# Editing a nanobody against a bacterial acylphosphatase

The target was a bacterial acylphosphatase: MVRFYFRFTGRVQGVGFRFFVAMNAERCHLTGWVKNMSDGSVTAEVQGTRVEIEKFLNLIQTGNRFVRVDEIEKEERPYEENEKRFHVRY

The starting nanobody, numbered sequentially along its chain, was: EVQLVESGGGLVQPGGSLRLSCAASGFTFEHYYMSWVRQAPGKGLEWIGRIQLLDITDYNPSLESLVTISRDNSKNTLYLQMNSLRAEDTATYYCARDKKPTPGGSVEDLDYWGQGTTVTVSS

Modelled complex:
């Protein structure tokens, strides 16, 4: 079990991306959060297995007609044992 | 400037093993998917595989038993380990930066390429 911080850039705000992220994180059995940033990026922390997080990343980068993820920054973070859900933050 | 430089090619006997390296610079290496591609003499480009952001690998099914891709983010270096080499594995091997994953891999998603390193498998 691992935890990662991600920062997504591209056409990721105003296109339903946070909810798309939350839906796919839950499908992949991940916990964490996602948030819009004032600079136009979207950030998240997700935790689960490496395989499930990589599947999650593949799903959100495949995207839909409105979302375009151009770059992903990542940083490993400490695992949080008490986190049980994935949340959209404001 | 993005640069990718392959090394480690050469002559190897059938059944032998070889590890290729790809030194990357000019970008944040660990934030990108990375692929290996090869081109046999007189043939088209063949995608070998990709290493993803969390080091999960995705291989061309026809090559999966022969190859292992790894990377060392502290050295900005991508590796291709090849085993049980055959004459048909003679090719120029390229590393390339992958813009995004696609099922089964595609050379069309690769935005920067190295110059290649040549592997010759011959008795």
């Amino acid at each position: 079990m691992v935890r990662f911080y991600f920062r997504f850039t591209g056409r990721v705000q105003g296109v339903g991306f946070r909810f798309f992220v939350a839906m796919n994180a839950e499908r992949c059995h991940l916990t964490g959060w996602v948030k819009n940033m004032s600079d136009g990026s979207v950030t998240a922390e997700v935790q689960g297995t490496r395989v499930e997080i990589e599947k999650f990343l593949n799903l959100i980068q495949t995207g839909n007609r409105f979302v375009r993820v151009d770059e992903i920054e990542k940083e490993e973070r400490p695992y949080e044992e008490n986190e049980k859900r994935f949340h959209v933050r404001y | 400037e993005v640069q990718l430089v392959e090394s480690g090619g050469g002559l190897v006997q059938p059944g032998g093993s070889l590890r290729l390296s790809c030194a990357a610079s000019g970008f944040t290496f660990e934030h990108y998917y990375m692929s290996w591609v090869r081109q046999a003499p007189g043939k088209g480009l063949e995608w070998i595989g990709r290493i993803q952001l969390l080091d999960i690998t995705d291989y061309n099914p026809s090559l999966e038993s022969l190859v292992t891709i790894s990377r060392d983010n502290s050295k900005n270096t991508l590796y291709l380990q090849m085993n049980s080499l055959r004459a048909e594995d003679t090719a120029t091997y390229y590393c390339a930066r992958d813009k995004k994953p696609t099922p089964g891999g595609s050379v069309e998603d690769l935005d920067y390429w190295g110059q290649g390193t040549t592997v010759t498998v011959s008795s």

Every structure and every effect on binding described here was computed rather than measured.

(1) The candidate with Y32→F and K100→E, set against the starting design as its parent, was predicted to be a far weaker binder. In the parent, Y32 in CDR1 grazed target E71, and K100 in CDR3 grazed target Q61. The candidate could not be placed reliably, so its contacts offered no explanation. Trading a positive charge for a negative one may have suited this partly acidic surface poorly, but the tyrosine hydroxyl was lost at the same time.

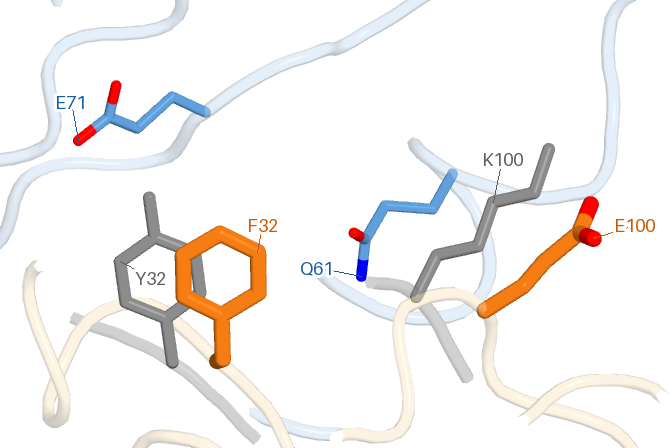
Y32→F and K100→E near target Q61 and E71, with old side chains gray, new ones orange and target residues blue. These views use one predicted model apiece and draw its polar contacts as dashes; some don't hold up in repeat predictions, and the text doesn't count them.

(2) Now, when it came to D55→Y, predicted binding got much worse. The parent's D55, in CDR2, made only glancing contact with target E54, yet with tyrosine there no convincing complex emerged. Aspartate often stabilizes tight turns, so perhaps its job was to shape the loop.

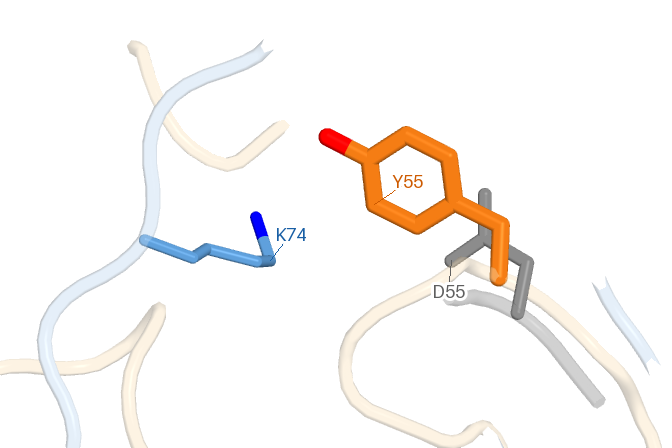
D55→Y, shown with target K74.

(3) The edit was I56→F, and the computed verdict was strongly destabilizing for binding. The parent's I56, also in CDR2, rested against R50, V51 and E54 on a target helix. Phenylalanine left the nanobody without a dependable position. Both side chains are hydrophobic, which suggested that size and shape were the difficulty.

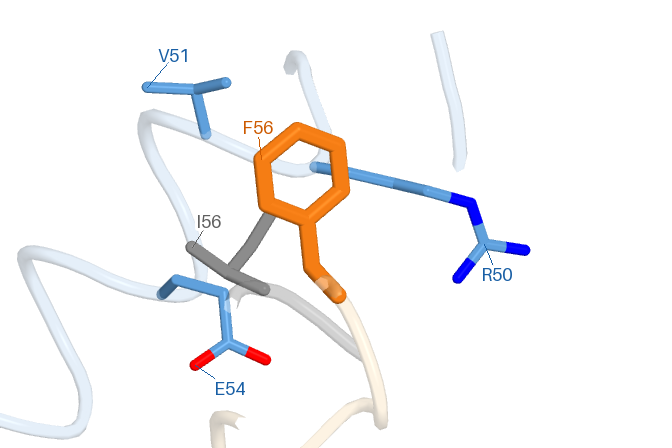
I56→F beside target R50, V51 and E54.

(4) Let's talk about Y33→H with I56→W. The pair badly hurt predicted binding, and the pose became uncertain. The parent's Y33, in CDR1, lay against target Q61 and hydrogen-bonded to it, a reach that the shorter histidine might have lacked. Tryptophan put an even larger ring than phenylalanine at binder position 56, possibly crowding the helix. Either edit could have been responsible.

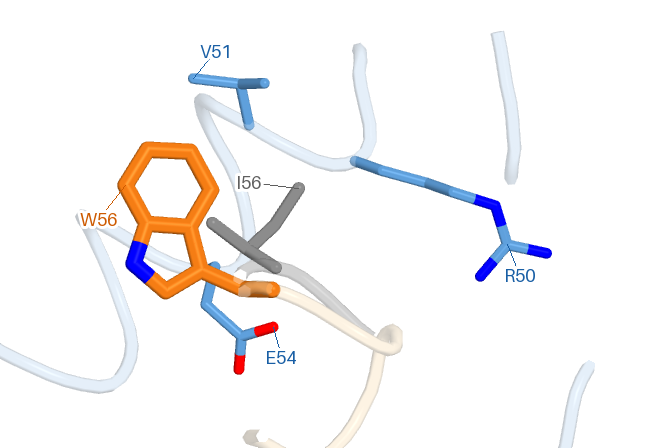
I56→W, laid onto the parent's pose, with target R50, V51 and E54.

(5) L54→D and P101→Q were tried next, and modelled binding dropped steeply. The parent's L54, in CDR2, nestled among target F4, R50, I53 and E54, while its P101, in CDR3, leaned on target N58 and Q61. No trustworthy arrangement remained. Burying a carboxylate where leucine had been was plausibly costly, although the loss of the rigid proline could also have mattered.

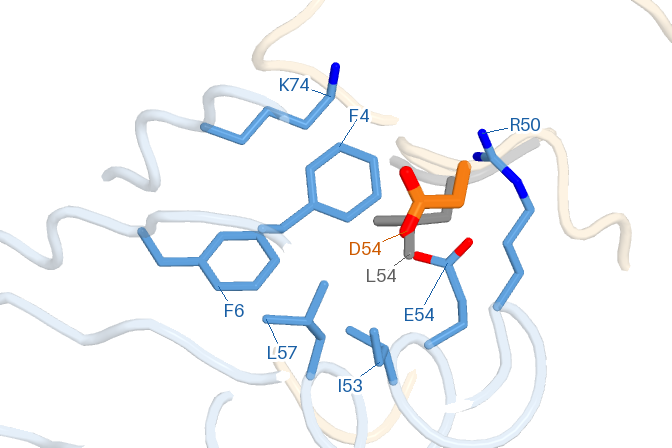
L54→D, overlaid on the parent's pose, among target residues including F4, R50, I53 and E54.

(6) Under H31→N, K100→G and T102→S, predicted binding was improved, and this candidate became the parent. In CDR1, H31 had touched target E73 and hydrogen-bonded to the backbone of target K74, whereas N31 only skimmed that strand. In CDR3, G100 brushed target Q61 as the lysine had, and S102 just reached target T62. The clearer gains lay elsewhere: backbone hydrogen bonds joined binder E30 to target K74 and binder D55 to target E54, while binder P101 shifted from target Q61 to T62. The loops seemed to have settled more favorably, but no single edit could be credited.

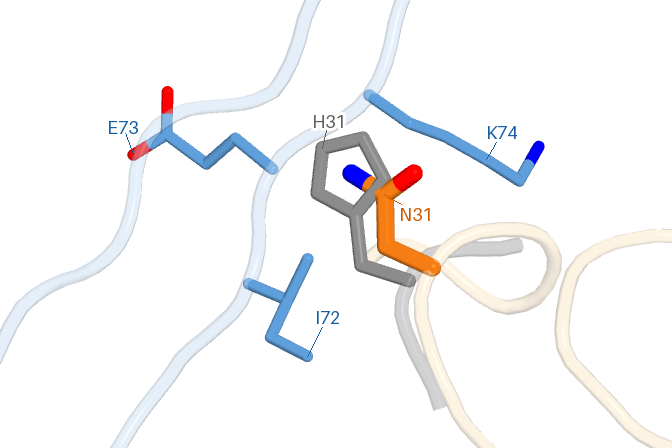
H31→N alongside target I72, E73 and K74.

(7) The candidate with Y33→L, L53→K and G100→L, set against the new parent, was a far weaker binder in the prediction and had no well-defined pose. Leucine could not supply the side-chain hydrogen bond from binder Y33 to target Q61, and it added bulk where binder G100 had brushed that same glutamine. The parent's L53, in CDR2, sat against target L57, I72 and K74, so lysine there would probably have faced both greasy neighbors and a like charge.

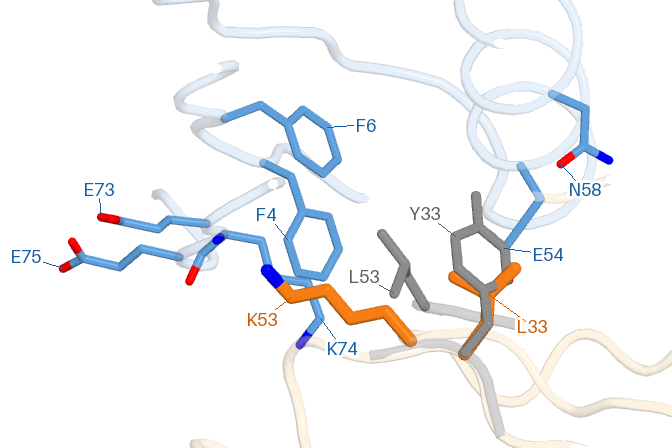
L53→K and Y33→L, laid onto the parent's pose, with target residues including F4, E54, N58 and K74.

(8) When it came to P101→Y with S102→T, predicted binding got worse. Binder P101 had fitted against target N58 and T62; tyrosine instead made a backbone hydrogen bond to T62, while binder T102 lost the serine's faint contact. Binder Y33 gained a hydrogen bond to target N58, but binder L53 came away from target K74. The new bonds apparently did not repay the lost packing.

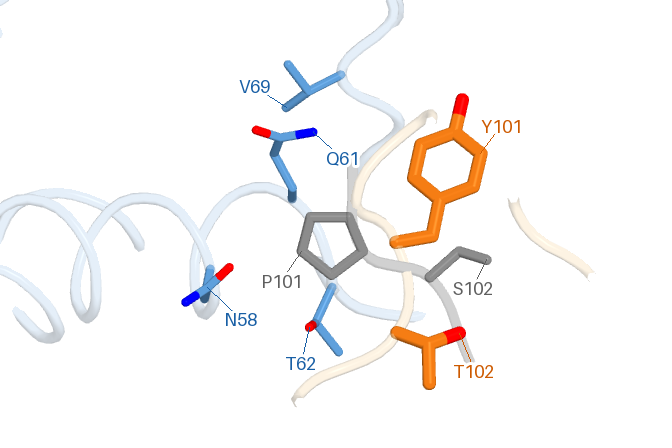
P101→Y and S102→T with target N58, Q61, T62 and V69.

(9) For E30→D with P101→F, the computed verdict was destabilizing. In CDR1, D30 kept the backbone hydrogen bond to target K74 and also pressed against that residue, but binder F101 found no lasting partner. Binder N31 and Y33 gained hydrogen bonds to the target's I72 backbone and N58, respectively, while binder L53 lost target K74 and binder I56 lost target V51. Again an aromatic replacement for proline came with more hydrogen bonds and less packing overall, hinting that packing mattered more here.

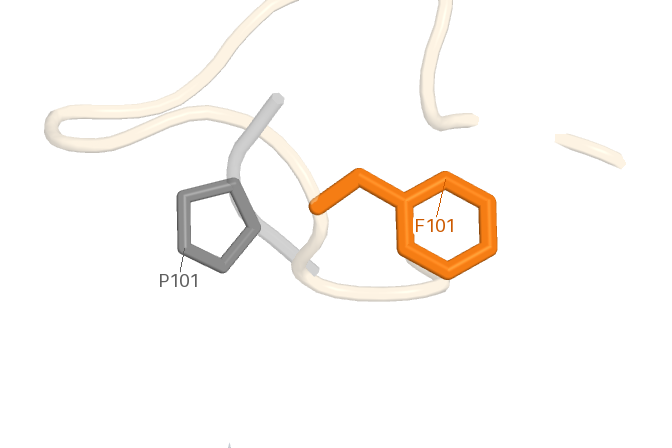
P101→F, with the parent laid onto the candidate's pose and no target residue close enough to draw.

(10) Let's turn to L54→I, G100→S and P103→R, which together severely hurt predicted binding. Binder I54 retained the leucine's contacts, reached target K74 and added a backbone hydrogen bond to target R50; binder N31 also bonded to the backbone of target I72. However, the edited CDR3 residues lost their light contacts with target Q61 and T62. The hydrogen bonds from binder Y33 to target Q61 and from binder Q52 to target N58 disappeared, and binder L53 left target I72. Those losses probably outweighed the gains.

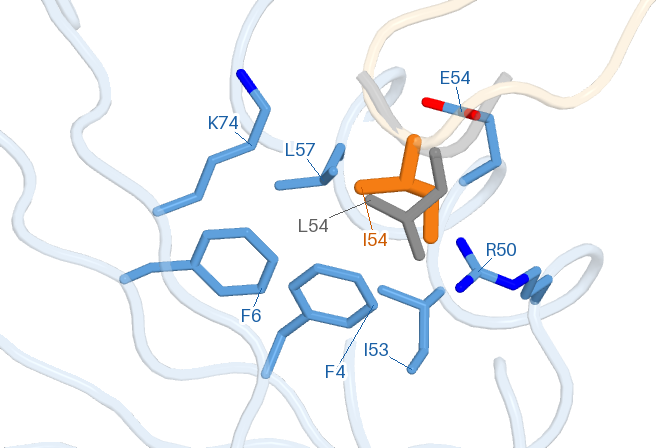
L54→I among target residues including F4, R50, I53, E54 and K74.

(11) N31→M and G100→Q were tried together, and modelled binding fell sharply. The parent's N31 only skimmed target I72, E73 and K74, and its G100 scarcely met target Q61. The candidate had no reliable placement, and such slight original contacts did not explain so large a fall.

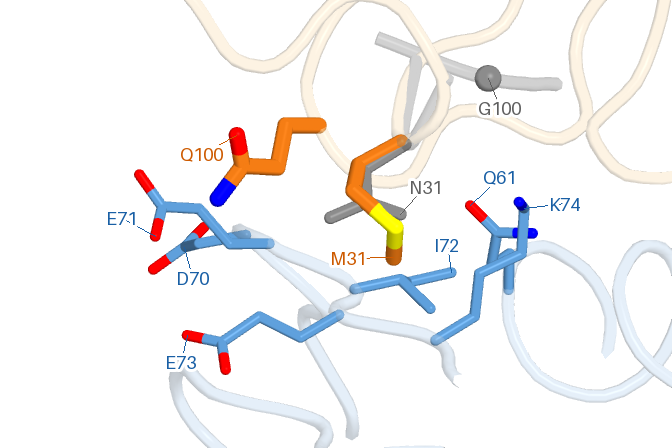
N31→M and G100→Q, overlaid on the parent's pose, with target Q61 and D70 through K74.

(12) Under Y32→K, predicted binding was improved, and the edit was carried into the next parent. Where the CDR1 tyrosine had merely grazed target E71, lysine formed a salt bridge with it. Binder P101 also regained its packing against target Q61, although binder L54 stopped packing against target E54. Because this edit came alone, the gain belonged to it, most likely through a flexible, positive side chain meeting an acidic target strand.

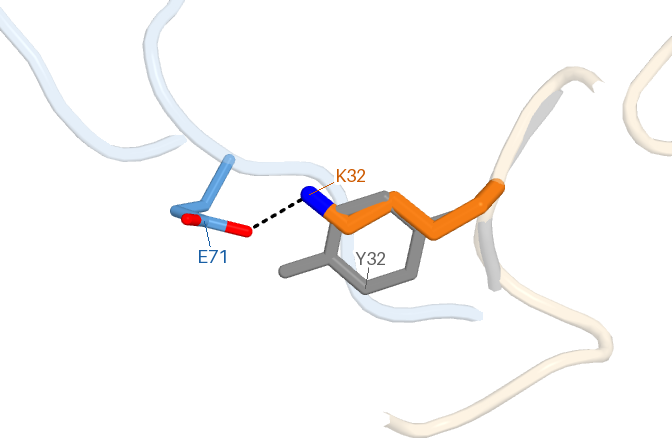
Y32→K next to target E71.

(13) The candidate with L54→K and I56→W, set against that parent, was expected to be a much weaker binder. The parent's L54 lay against target F4, R50 and I53, and its I56 against target R50, V51 and E54. After the edits, no credible pose was found. Lysine may have been unwelcome beside an arginine and nonpolar side chains, and tryptophan may have been too bulky, but the effects could not be separated.

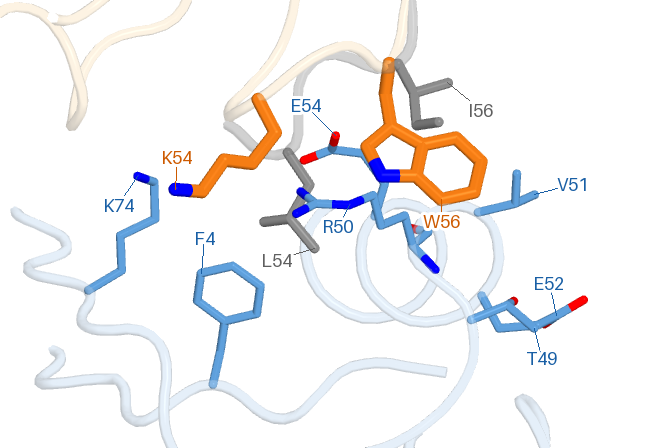
L54→K and I56→W, laid onto the parent's pose, with target residues including F4, R50, V51 and E54.

(14) As for I56→T with P101→R, predicted binding got worse. Binder T56 added a hydrogen bond to target E54 but gave up the isoleucine's hold on target R50 and V51. Binder R101 left target N58 and Q61 for a salt bridge with target D70 and a hydrogen bond to the target's V69 backbone, while lying against the like-charged target R68. Binder K99 gained a backbone hydrogen bond to target Q61, but binder Y33 lost its bond there and binder L53 slipped off target K74. Repulsion and lost packing may have more than cancelled the new polar contacts.

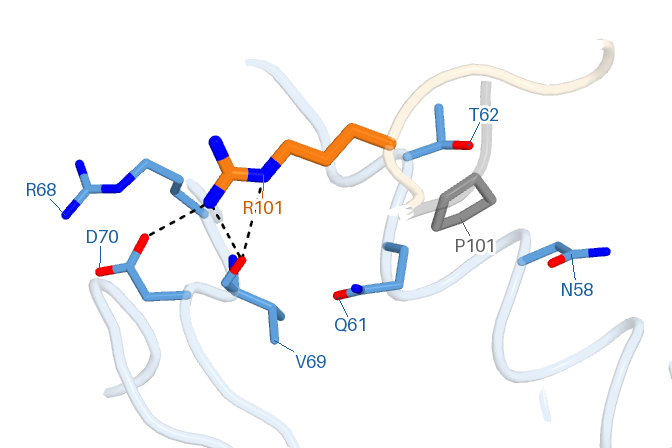
P101→R with target N58, Q61, T62, R68, V69 and D70.

(15) The edits were G100→K and S102→T, and the computed verdict was stabilizing, so both were kept in the parent. Neither binder G100 nor S102 had by then any persistent target contact; afterward, K100 just brushed target Q61 and T102 still had none. The contacts therefore explained little. Both edits restored starting residues, which hinted that H31→N had been the useful part of candidate 6, although it was never tested alone.

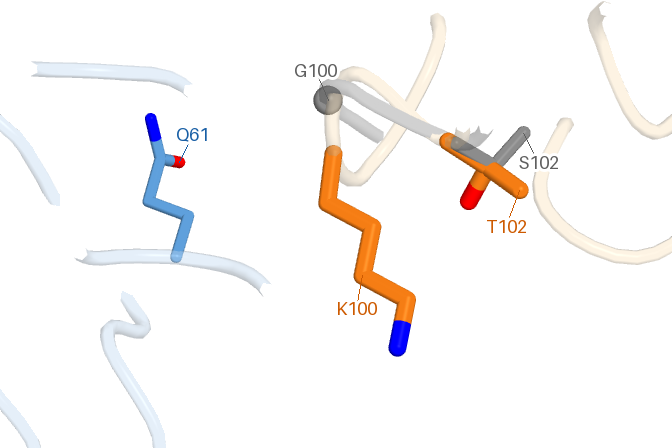
G100→K and S102→T, shown with target Q61.

(16) Let's talk about L53→R with L54→W. They greatly hurt predicted binding and left the nanobody's position unresolved. The parent's L53 had packed against target L57, I72 and K74, and its L54 against target F4, R50 and I53, both making backbone hydrogen bonds to target E54. Charge at one position and bulk at the other plausibly disrupted this close fit.

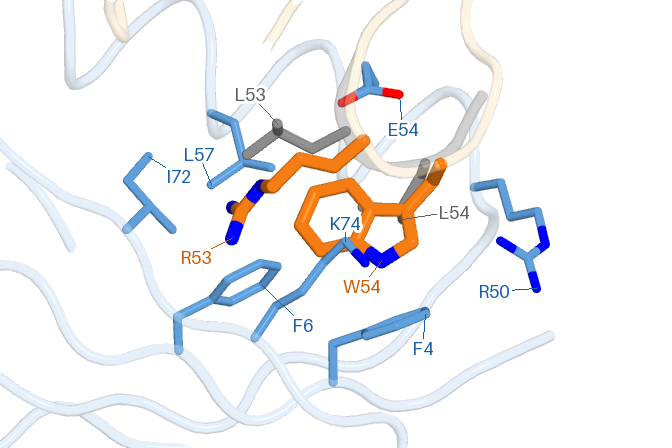
L53→R and L54→W, overlaid on the parent's pose, with target residues including F4, R50, E54, L57 and I72.

The best design overall was candidate 15. It differed from the start only by H31→N and Y32→K, and was predicted to bind far better, with a confidently modelled interface.

Its sequence was: EVQLVESGGGLVQPGGSLRLSCAASGFTFENKYMSWVRQAPGKGLEWIGRIQLLDITDYNPSLESLVTISRDNSKNTLYLQMNSLRAEDTATYYCARDKKPTPGGSVEDLDYWGQGTTVTVSS

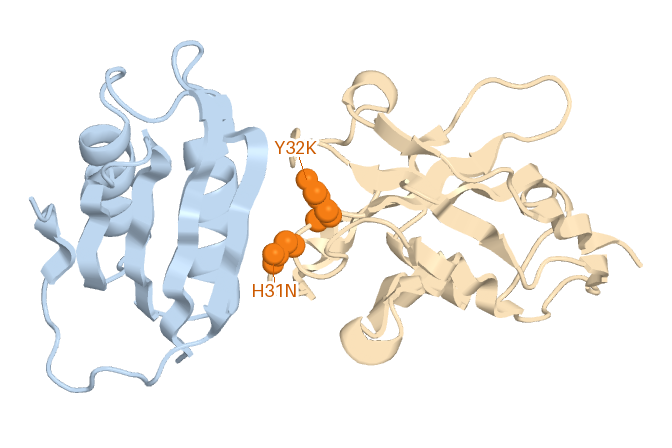
The whole final complex, with the target pale blue, the binder pale orange and the side chains from H31→N and Y32→K as orange spheres.

So what did this target want from a binder? The predictions favored a CDR2 with medium-sized aliphatic side chains, L53, L54 and I56, fitted against the target helix and neighboring strands. Those residues and binder D55 made backbone hydrogen bonds to target E54. Farther along the helix, binder Q52 and Y33 supplied side-chain hydrogen bonds to target N58 and Q61, respectively, and the compact binder P101 rested on both target residues. Toward the strand, the predictions favored a positive binder K32 opposite target E71, with a backbone hydrogen bond from binder E30 to target K74. Binder N31, K100 and T102 belonged to the best combination, though their individual roles remained unclear.

The things to avoid, by these predictions, were aromatic rings at binder positions 55 and 56 and, on the less certain evidence of combined edits, charge or extra bulk at binder positions 53 and 54 and replacement of binder Y33 or P101. Extra hydrogen bonds were generally a poor trade when they cost the binder its established packing.